Designing a nanobody against a DUF538 family protein

The target is a DUF538 family protein from seed plants, and the sequence shown may be one domain of it: MSKLTEEIKSRAEIYHGDEVCQVKSKELLKEIALPNGLLPLKDIEECGYDRESGYVWLKQKKSYTHKFDKIGKLVSYANEVTALVEKGKIKKLSGVKTKELLLWISLNEIFVEDPSTGNITFKTPSGLYRSFPVSAFEIEDKSNVKEI

The starting binder is a 126-residue nanobody: DVQLVESGGGLVQAGGSLRVSCAASGRTSSIYAMGWFRQAPGKEREFVAAILWKDDRTYYADSVKGRFTISRDSAKNTVYLQMNSLKPEDTAVYYCAAKPPEDYVFGRRPSFYDYWGQGTQVTVSS

Predicted complex (target, then binder):
């Protein structure tokens, strides 16, 4: 086992169970200035976050495919999703795919380059990218209170 | 408050086995996770193993995985560490630790754990 992997494990904050992991994943996304609906996993068994390296993981019971209605896209989340996070960016993303036509294509980065644009970018390992409104990935988490 | 008392330490030959125990008493309803740490002379206290109190999910340091087993007896509020295939580098004082359910976070650093026992010496001779 590599020393770096053991150091990440030793530093990480670890959470068990869906309820706390749902809260903590949304808190993390807010902390790095990304929309809170990017990781709509179901039945999360465990999640962890090493603040020093930015390494995160989420383990769910089953893979799950989510439809982002505002953009009409299907995104598949594997049993384990891992990444390195930093302000405004998720990189080295593993376990996430989007459907383009008839093919599932891996995503390896998600980022907001310029917050003033209101856009978020999804990038594949091959360098192909697409941008969407940040609002398409926001969910209401305050007792259904609506802005007027 | 939770009180923790370790027992079962001793001298053992390399390749041998030993089981240490940690009995919890007091407000044991405030235990979320229990863990074992060890400290060799001149070194920092390091994580060995942990168990979540409710569902018995276990975690191990890579250096002991496959050799050590953490378990518990819920009726006795006791946690065990079965140590097999012992090596001289396993020589240390072994500490039992307990984590209350605050924030439902746990981890492998000593700072995650609020209650500690006095330790039990394990010595592995070559």
């Amino acid at each position: 086992m590599s020393k770096l992997t053991e150091e990440i494990k030793s530093r990480a904050e670890i959470y068990h169970g869906d309820e706390v992991c749902q809260v903590k994943s949304k808190e993390l996304l807010k902390e790095i200035a990304l929309p809170n609906g990017l990781l709509p996993l179901k039945d999360i068994e465990e999640c962890g976050y090493d603040r020093e390296s930015g390494y995160v993981w989420l383990k769910q019971k089953k893979s799950y495919t989510h439809k982002f209605d505002k953009i009409g896209k299907l995104v598949s989340y594997a049993n384990e999703v891992t990444a390195l996070v930093e302000k405004g960016k998720i990189k080295k993303l593993s376990g996430v795919k989007t459907k383009e036509l008839l093919l599932w294509i891996s995503l390896n980065e998600i980022f907001v380059e310029d917050p003033s644009t209101g856009n978020i970018t999804f990038k594949t390992p091959s360098g192909l990218y697409r941008s969407f409104p940040v609002s398409a990935f926001e969910i209401e988490d305050k007792s259904n209170v609506k802005e007027i | 408050d939770v009180q923790l008392v370790e027992s079962g330490g001793g001298l053992v030959q390399a390749g041998g086995s030993l089981r240490v125990s940690c009995a919890a008493s007091g407000r044991t309803s405030s235990i979320y996770a229990m863990g074992w740490f060890r400290q060799a002379p001149g070194k920092e206290r390091e994580f060995v193993a942990a168990i979540l109190w409710k569902d018995d999910r276990t975690y191990y340091a890579d250096s002991v995985k496959g050799r050590f087993t953490i378990s518990r007896d819920s009726a006795k509020n006791t946690v065990y560490l079965q140590m097999n295939s012992l090596k001289p580098e396993d020589t240390a004082v072994y500490y039992c630790a307990a984590k209350p359910p605050e924030d439902y976070v746990f981890g492998r650093r000593p700072s995650f754990y609020d209650y500690w026992g006095q330790g039990t010496q394990v010595t592995v001779s070559s």

The target site comprises helical residues K9, S10, R11 and V20, loop residue A12, and strand residues E13 to H16, E45 and E46. Numbering is sequential along each chain, not an antibody scheme. All structures and binding effects here are computed judgments of a predicted interface, not measurements. Every swap is in the binder, and each design is built on and compared with the best so far, the incumbent.

What happens with Y32→M in CDR1 and F106→L in CDR3? Neither old residue has known partners, since the starting binder cannot be placed reliably. The design ranks worse and is dropped. Its position is also uncertain, so contacts offer no explanation.

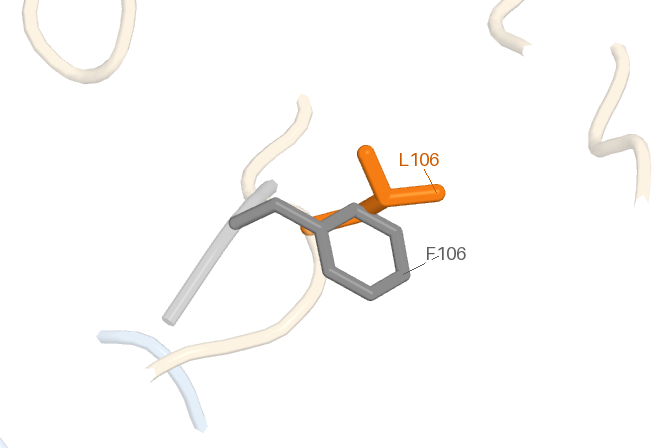
F106→L is shown with no target residue close enough to draw; close-ups color old side chains gray, new ones orange and target residues blue. In every panel, a dashed line is a polar contact in that particular model; the text counts only contacts that most of the models share.

How do R57→Y in CDR2 and V105→A in CDR3 fare, again with no known partners? The modelled interface improves, and both swaps are kept. The binder now docks, with Y57 resting on target H16 and hydrogen-bonding to E46, and A105 against Y15. Tyrosine plausibly suits a spot offering both a ring and an acid, though the swaps share the credit.

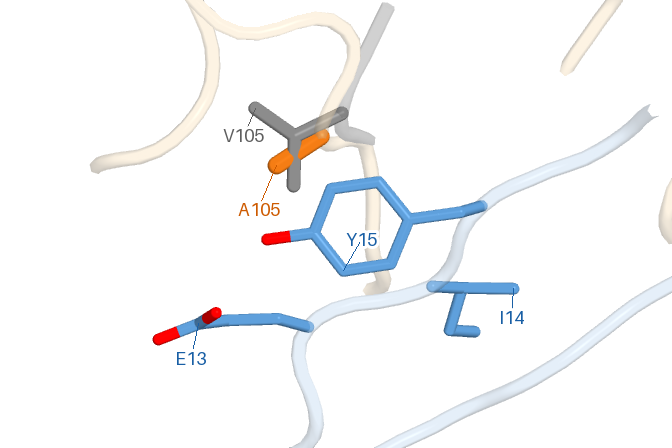
V105→A is shown with target E13, I14 and Y15.

What about R108→E in CDR3? The arginine forms a salt bridge with target E6 and touches S10 and the like-charged K9. The swap is expected to enhance affinity greatly and joins the incumbent. E108 still touches K9 and S10, and relief of repulsion probably outweighs the lost bridge. Elsewhere, binder Y57 reaches E45 and F112 reaches A12. Binder D62 is no longer near the like-charged E6, although binder K65 now approaches K9.

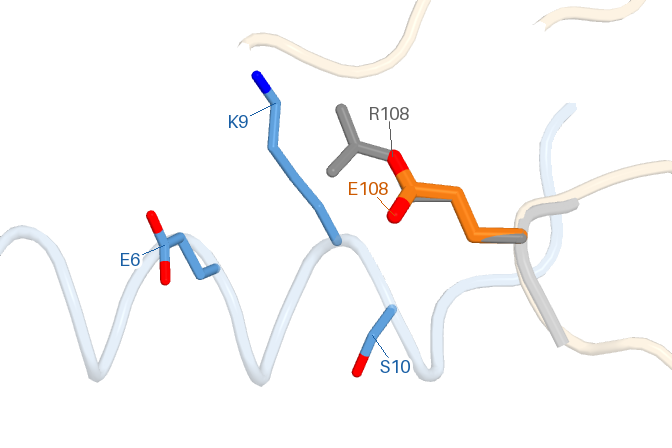
R108→E is shown with target E6, K9 and S10.

What does F106→I do? The phenylalanine lies against target I14 and Y15 and shares a backbone hydrogen bond with I14. The swap is predicted to be tolerated, ranking about level, and the incumbent stays. Isoleucine retains the bond and the I14 contact but loses Y15, while binder Y57 leaves E45. The aromatic ring therefore seems dispensable.

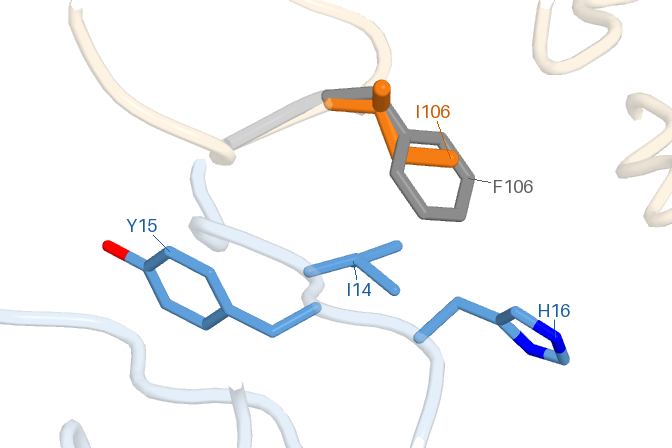
F106→I is shown with target I14, Y15 and H16.

How does Y57→S with Y104→G compare? Y57 touches target H16 and E45 and bonds to E46, while Y104 in CDR3 covers V20. The design scores far below the incumbent and has no dependable placement. Removing two large rings probably leaves too little contact surface, but their separate costs are unclear.

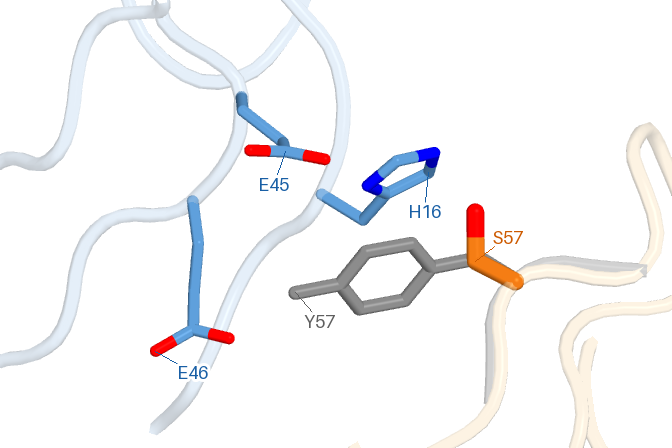
Y57→S is overlaid beside target H16, E45 and E46.

What follows from Y57→F, Y104→I and F106→Y together? The old residues meet target H16, E45 and E46; V20; and I14 and Y15, respectively. The combination is predicted to be severely damaging, and docking becomes uncertain. All three positions stay bulky, so finer features may matter, such as the hydroxyl removed at 57 or added at 106.

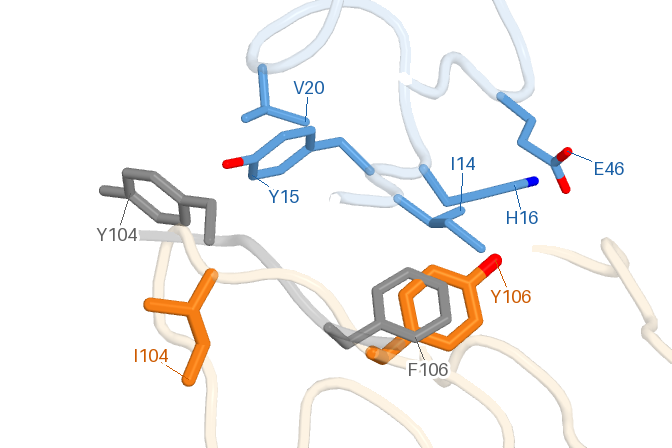
F106→Y and Y104→I are shown with target I14, Y15, H16, V20 and E46.

Where do L52→F, F106→D and E108→G lead? L52 in CDR2 touches target H16, F106 lies on I14 and Y15, and E108 meets K9 and S10. The modelled interface deteriorates sharply, leaving no trustworthy arrangement. Burying an acid beside I14 or removing one beside K9 could be responsible, but no swap is isolated.

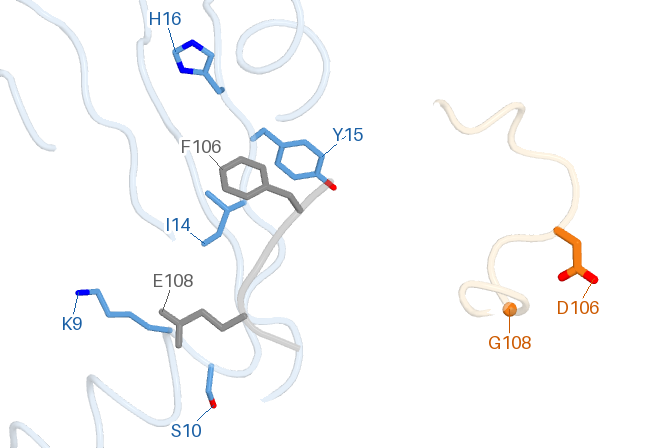
F106→D and E108→G are overlaid beside target K9, S10, I14, Y15 and H16.

What is the effect of E108→S alone, where glutamate lies against target K9 and S10? It is expected to reduce affinity greatly. Serine hydrogen-bonds to the backbone of K9 but loses the close fit against both residues. That bond apparently cannot replace glutamate's reach and negative charge.

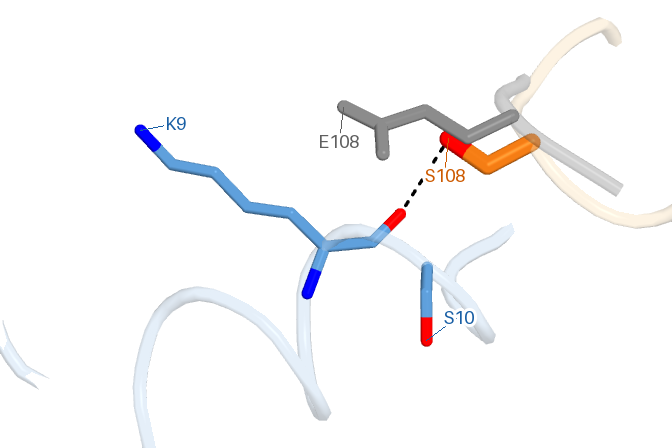
E108→S is shown with target K9 and S10.

What about K54→S, at a CDR2 position with no consistent target partner? The design ranks worse and is set aside. Serine has no consistent partner either, so the contacts do not explain the decline.

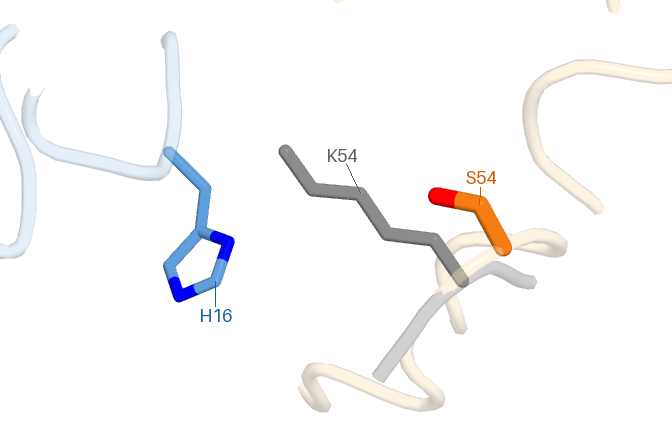
K54→S is shown with target H16.

How does Y57→F fare by itself? The tyrosine touches target H16 and E45 and bonds to E46. This design scores far below the incumbent and cannot be positioned reliably. Only the hydroxyl is removed, suggesting that its bond to E46 is an anchor. That loss could also account for both earlier combinations that replaced Y57.

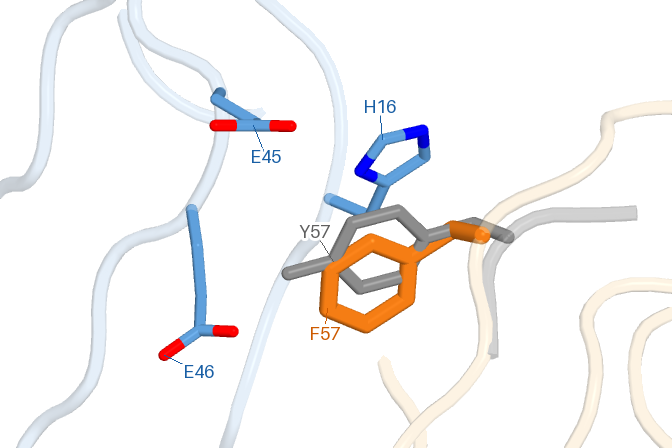
Y57→F is overlaid beside target H16, E45 and E46.

What do L52→W, Y104→K and F106→I do together? The old residues touch target H16; V20; and I14 and Y15, respectively. The set is predicted to be advantageous, and all three swaps carry forward. W52 spans Y15 and H16, K104 still meets V20, and I106 keeps the contact and backbone bond with I14. Binder D55 gains H16 and Y57 settles against E46, while F112 leaves A12. Tryptophan may cover the Y15 surface that isoleucine gives up. F106→I was neutral alone, but the contributions of W52 and K104 cannot be separated.

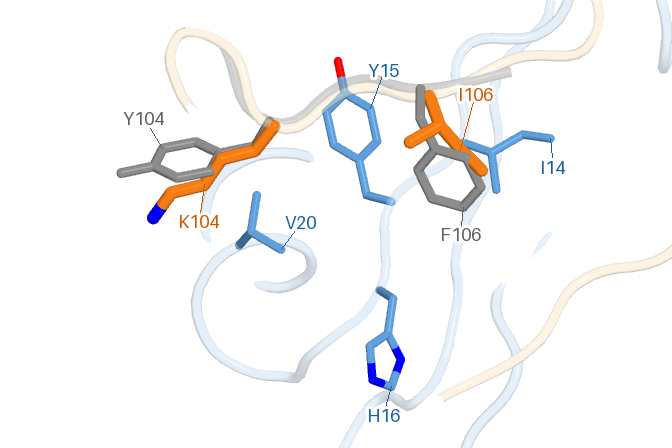
F106→I and Y104→K are shown with target I14, Y15, H16 and V20.

How does E108→V compare, given glutamate's contacts with target K9 and S10? The modelled interface deteriorates greatly. Valine touches S10 but misses K9. Like serine, it is short and uncharged, which probably makes it a poor partner for lysine.

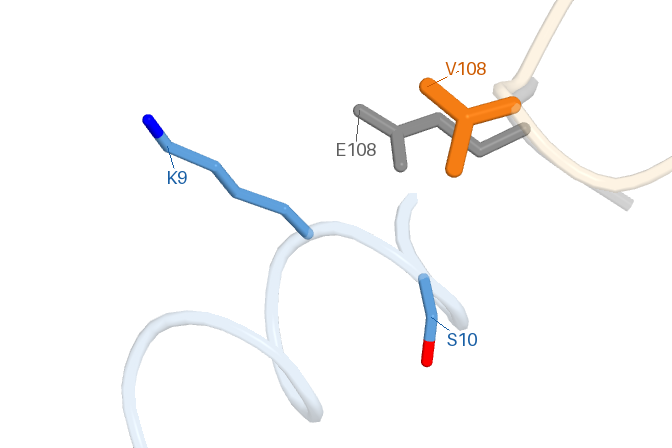
E108→V is shown with target K9 and S10.

What comes of W52→H, Y57→R and I106→W? W52 covers target Y15 and H16, Y57 meets H16, E45 and E46, and I106 pairs with I14. The design ranks far worse, with no credible docking. Losing the tyrosine may suffice, even though arginine could in principle pair with the acids. A smaller ring at 52 or crowding at 106 may contribute.

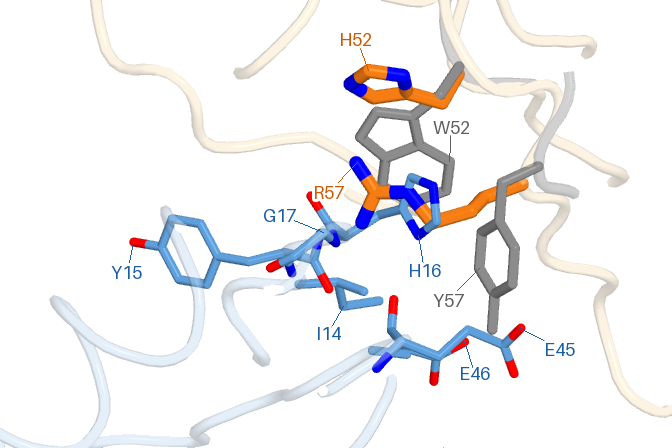
Y57→R and W52→H are overlaid beside target I14 to G17, E45 and E46.

What about W52→T, Y59→D and R109→K? W52 covers target Y15 and H16, and Y59 in CDR2 touches I14 and E46. R109 in CDR3 lies along R11 and hydrogen-bonds to the backbone of S10. The swaps are expected to reduce affinity severely, and the binder's position becomes uncertain. Two rings vanish and an acid is introduced near E46, either of which could explain it.

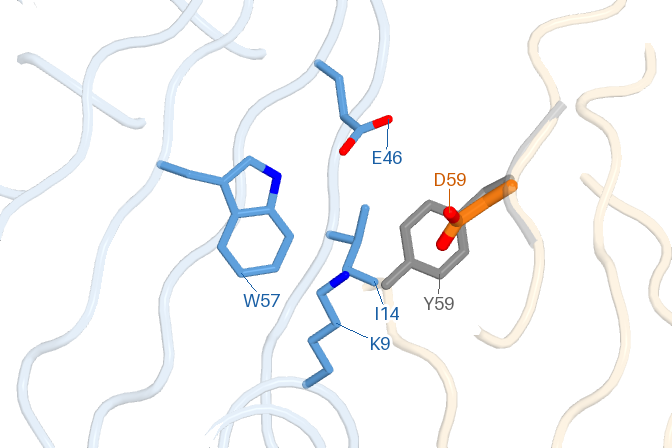
Y59→D is overlaid beside target K9, I14, E46 and W57.

How do W52→V and R109→Y fare? Tryptophan spans target Y15 and H16, while arginine meets R11 and bonds to the S10 backbone. The pair scores far below the incumbent, without a reliable placement. Valine probably covers less surface, and tyrosine may not reproduce arginine's bond, but neither is tested alone.

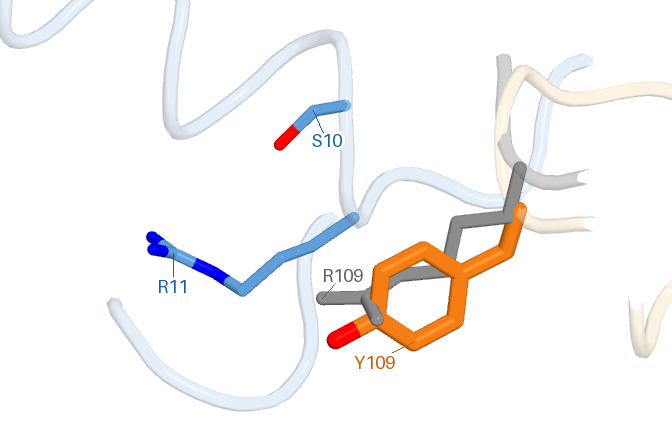
R109→Y is shown with target S10 and R11.

What happens with K104→S and E108→P? K104 rests on target V20, and E108 on K9 and S10. The design ranks far worse. S104 only grazes I14, Y15, V20 and K24, while P108 meets S10 and I14 but not K9. Binder R109 gains a hydrogen bond to the R11 backbone, and I106 no longer nestles against I14. Both replacements seem too short to preserve the old contacts, and proline may also reshape the loop.

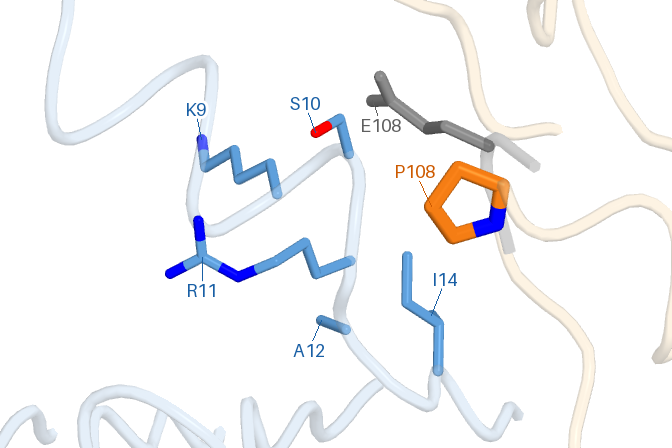
E108→P is shown with target K9, S10, R11, A12 and I14.

The best design overall carries L52→W, R57→Y, Y104→K, V105→A, F106→I and R108→E. It ranks far better than the start and has a confidently predicted interface: DVQLVESGGGLVQAGGSLRVSCAASGRTSSIYAMGWFRQAPGKEREFVAAIWWKDDYTYYADSVKGRFTISRDSAKNTVYLQMNSLKPEDTAVYYCAAKPPEDKAIGERPSFYDYWGQGTQVTVSS

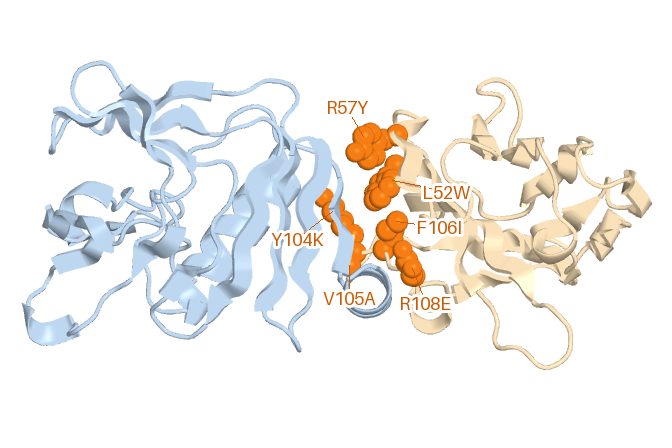
The whole final complex is shown with the target pale blue, the binder pale orange and the changed side chains as orange spheres.

The predictions most clearly favor two binder residues: tyrosine at 57, with its hydroxyl bonded to target E46, and glutamate at 108, beside target K9 and S10. At 106, phenylalanine and isoleucine both serve, lying against I14 while the backbone bonds to it. With less direct evidence, they favor a broad ring at 52 over Y15 and H16, a long side chain at 104 reaching V20, and a small one at 105 against Y15.

The remaining modelled support comes from binder Y59 against I14 and E46, D55 bonded to H16, D62 salt-bridged to K9, R109 along S10 and R11, and F112 against E13. The predictions argue against removing the hydroxyl at 57, placing a positive or short uncharged residue at 108, and trading K54 for serine despite its lack of steady contacts. Shrinking 52 or 104 and replacing Y59 or R109 also look risky, though those swaps appear only in combinations.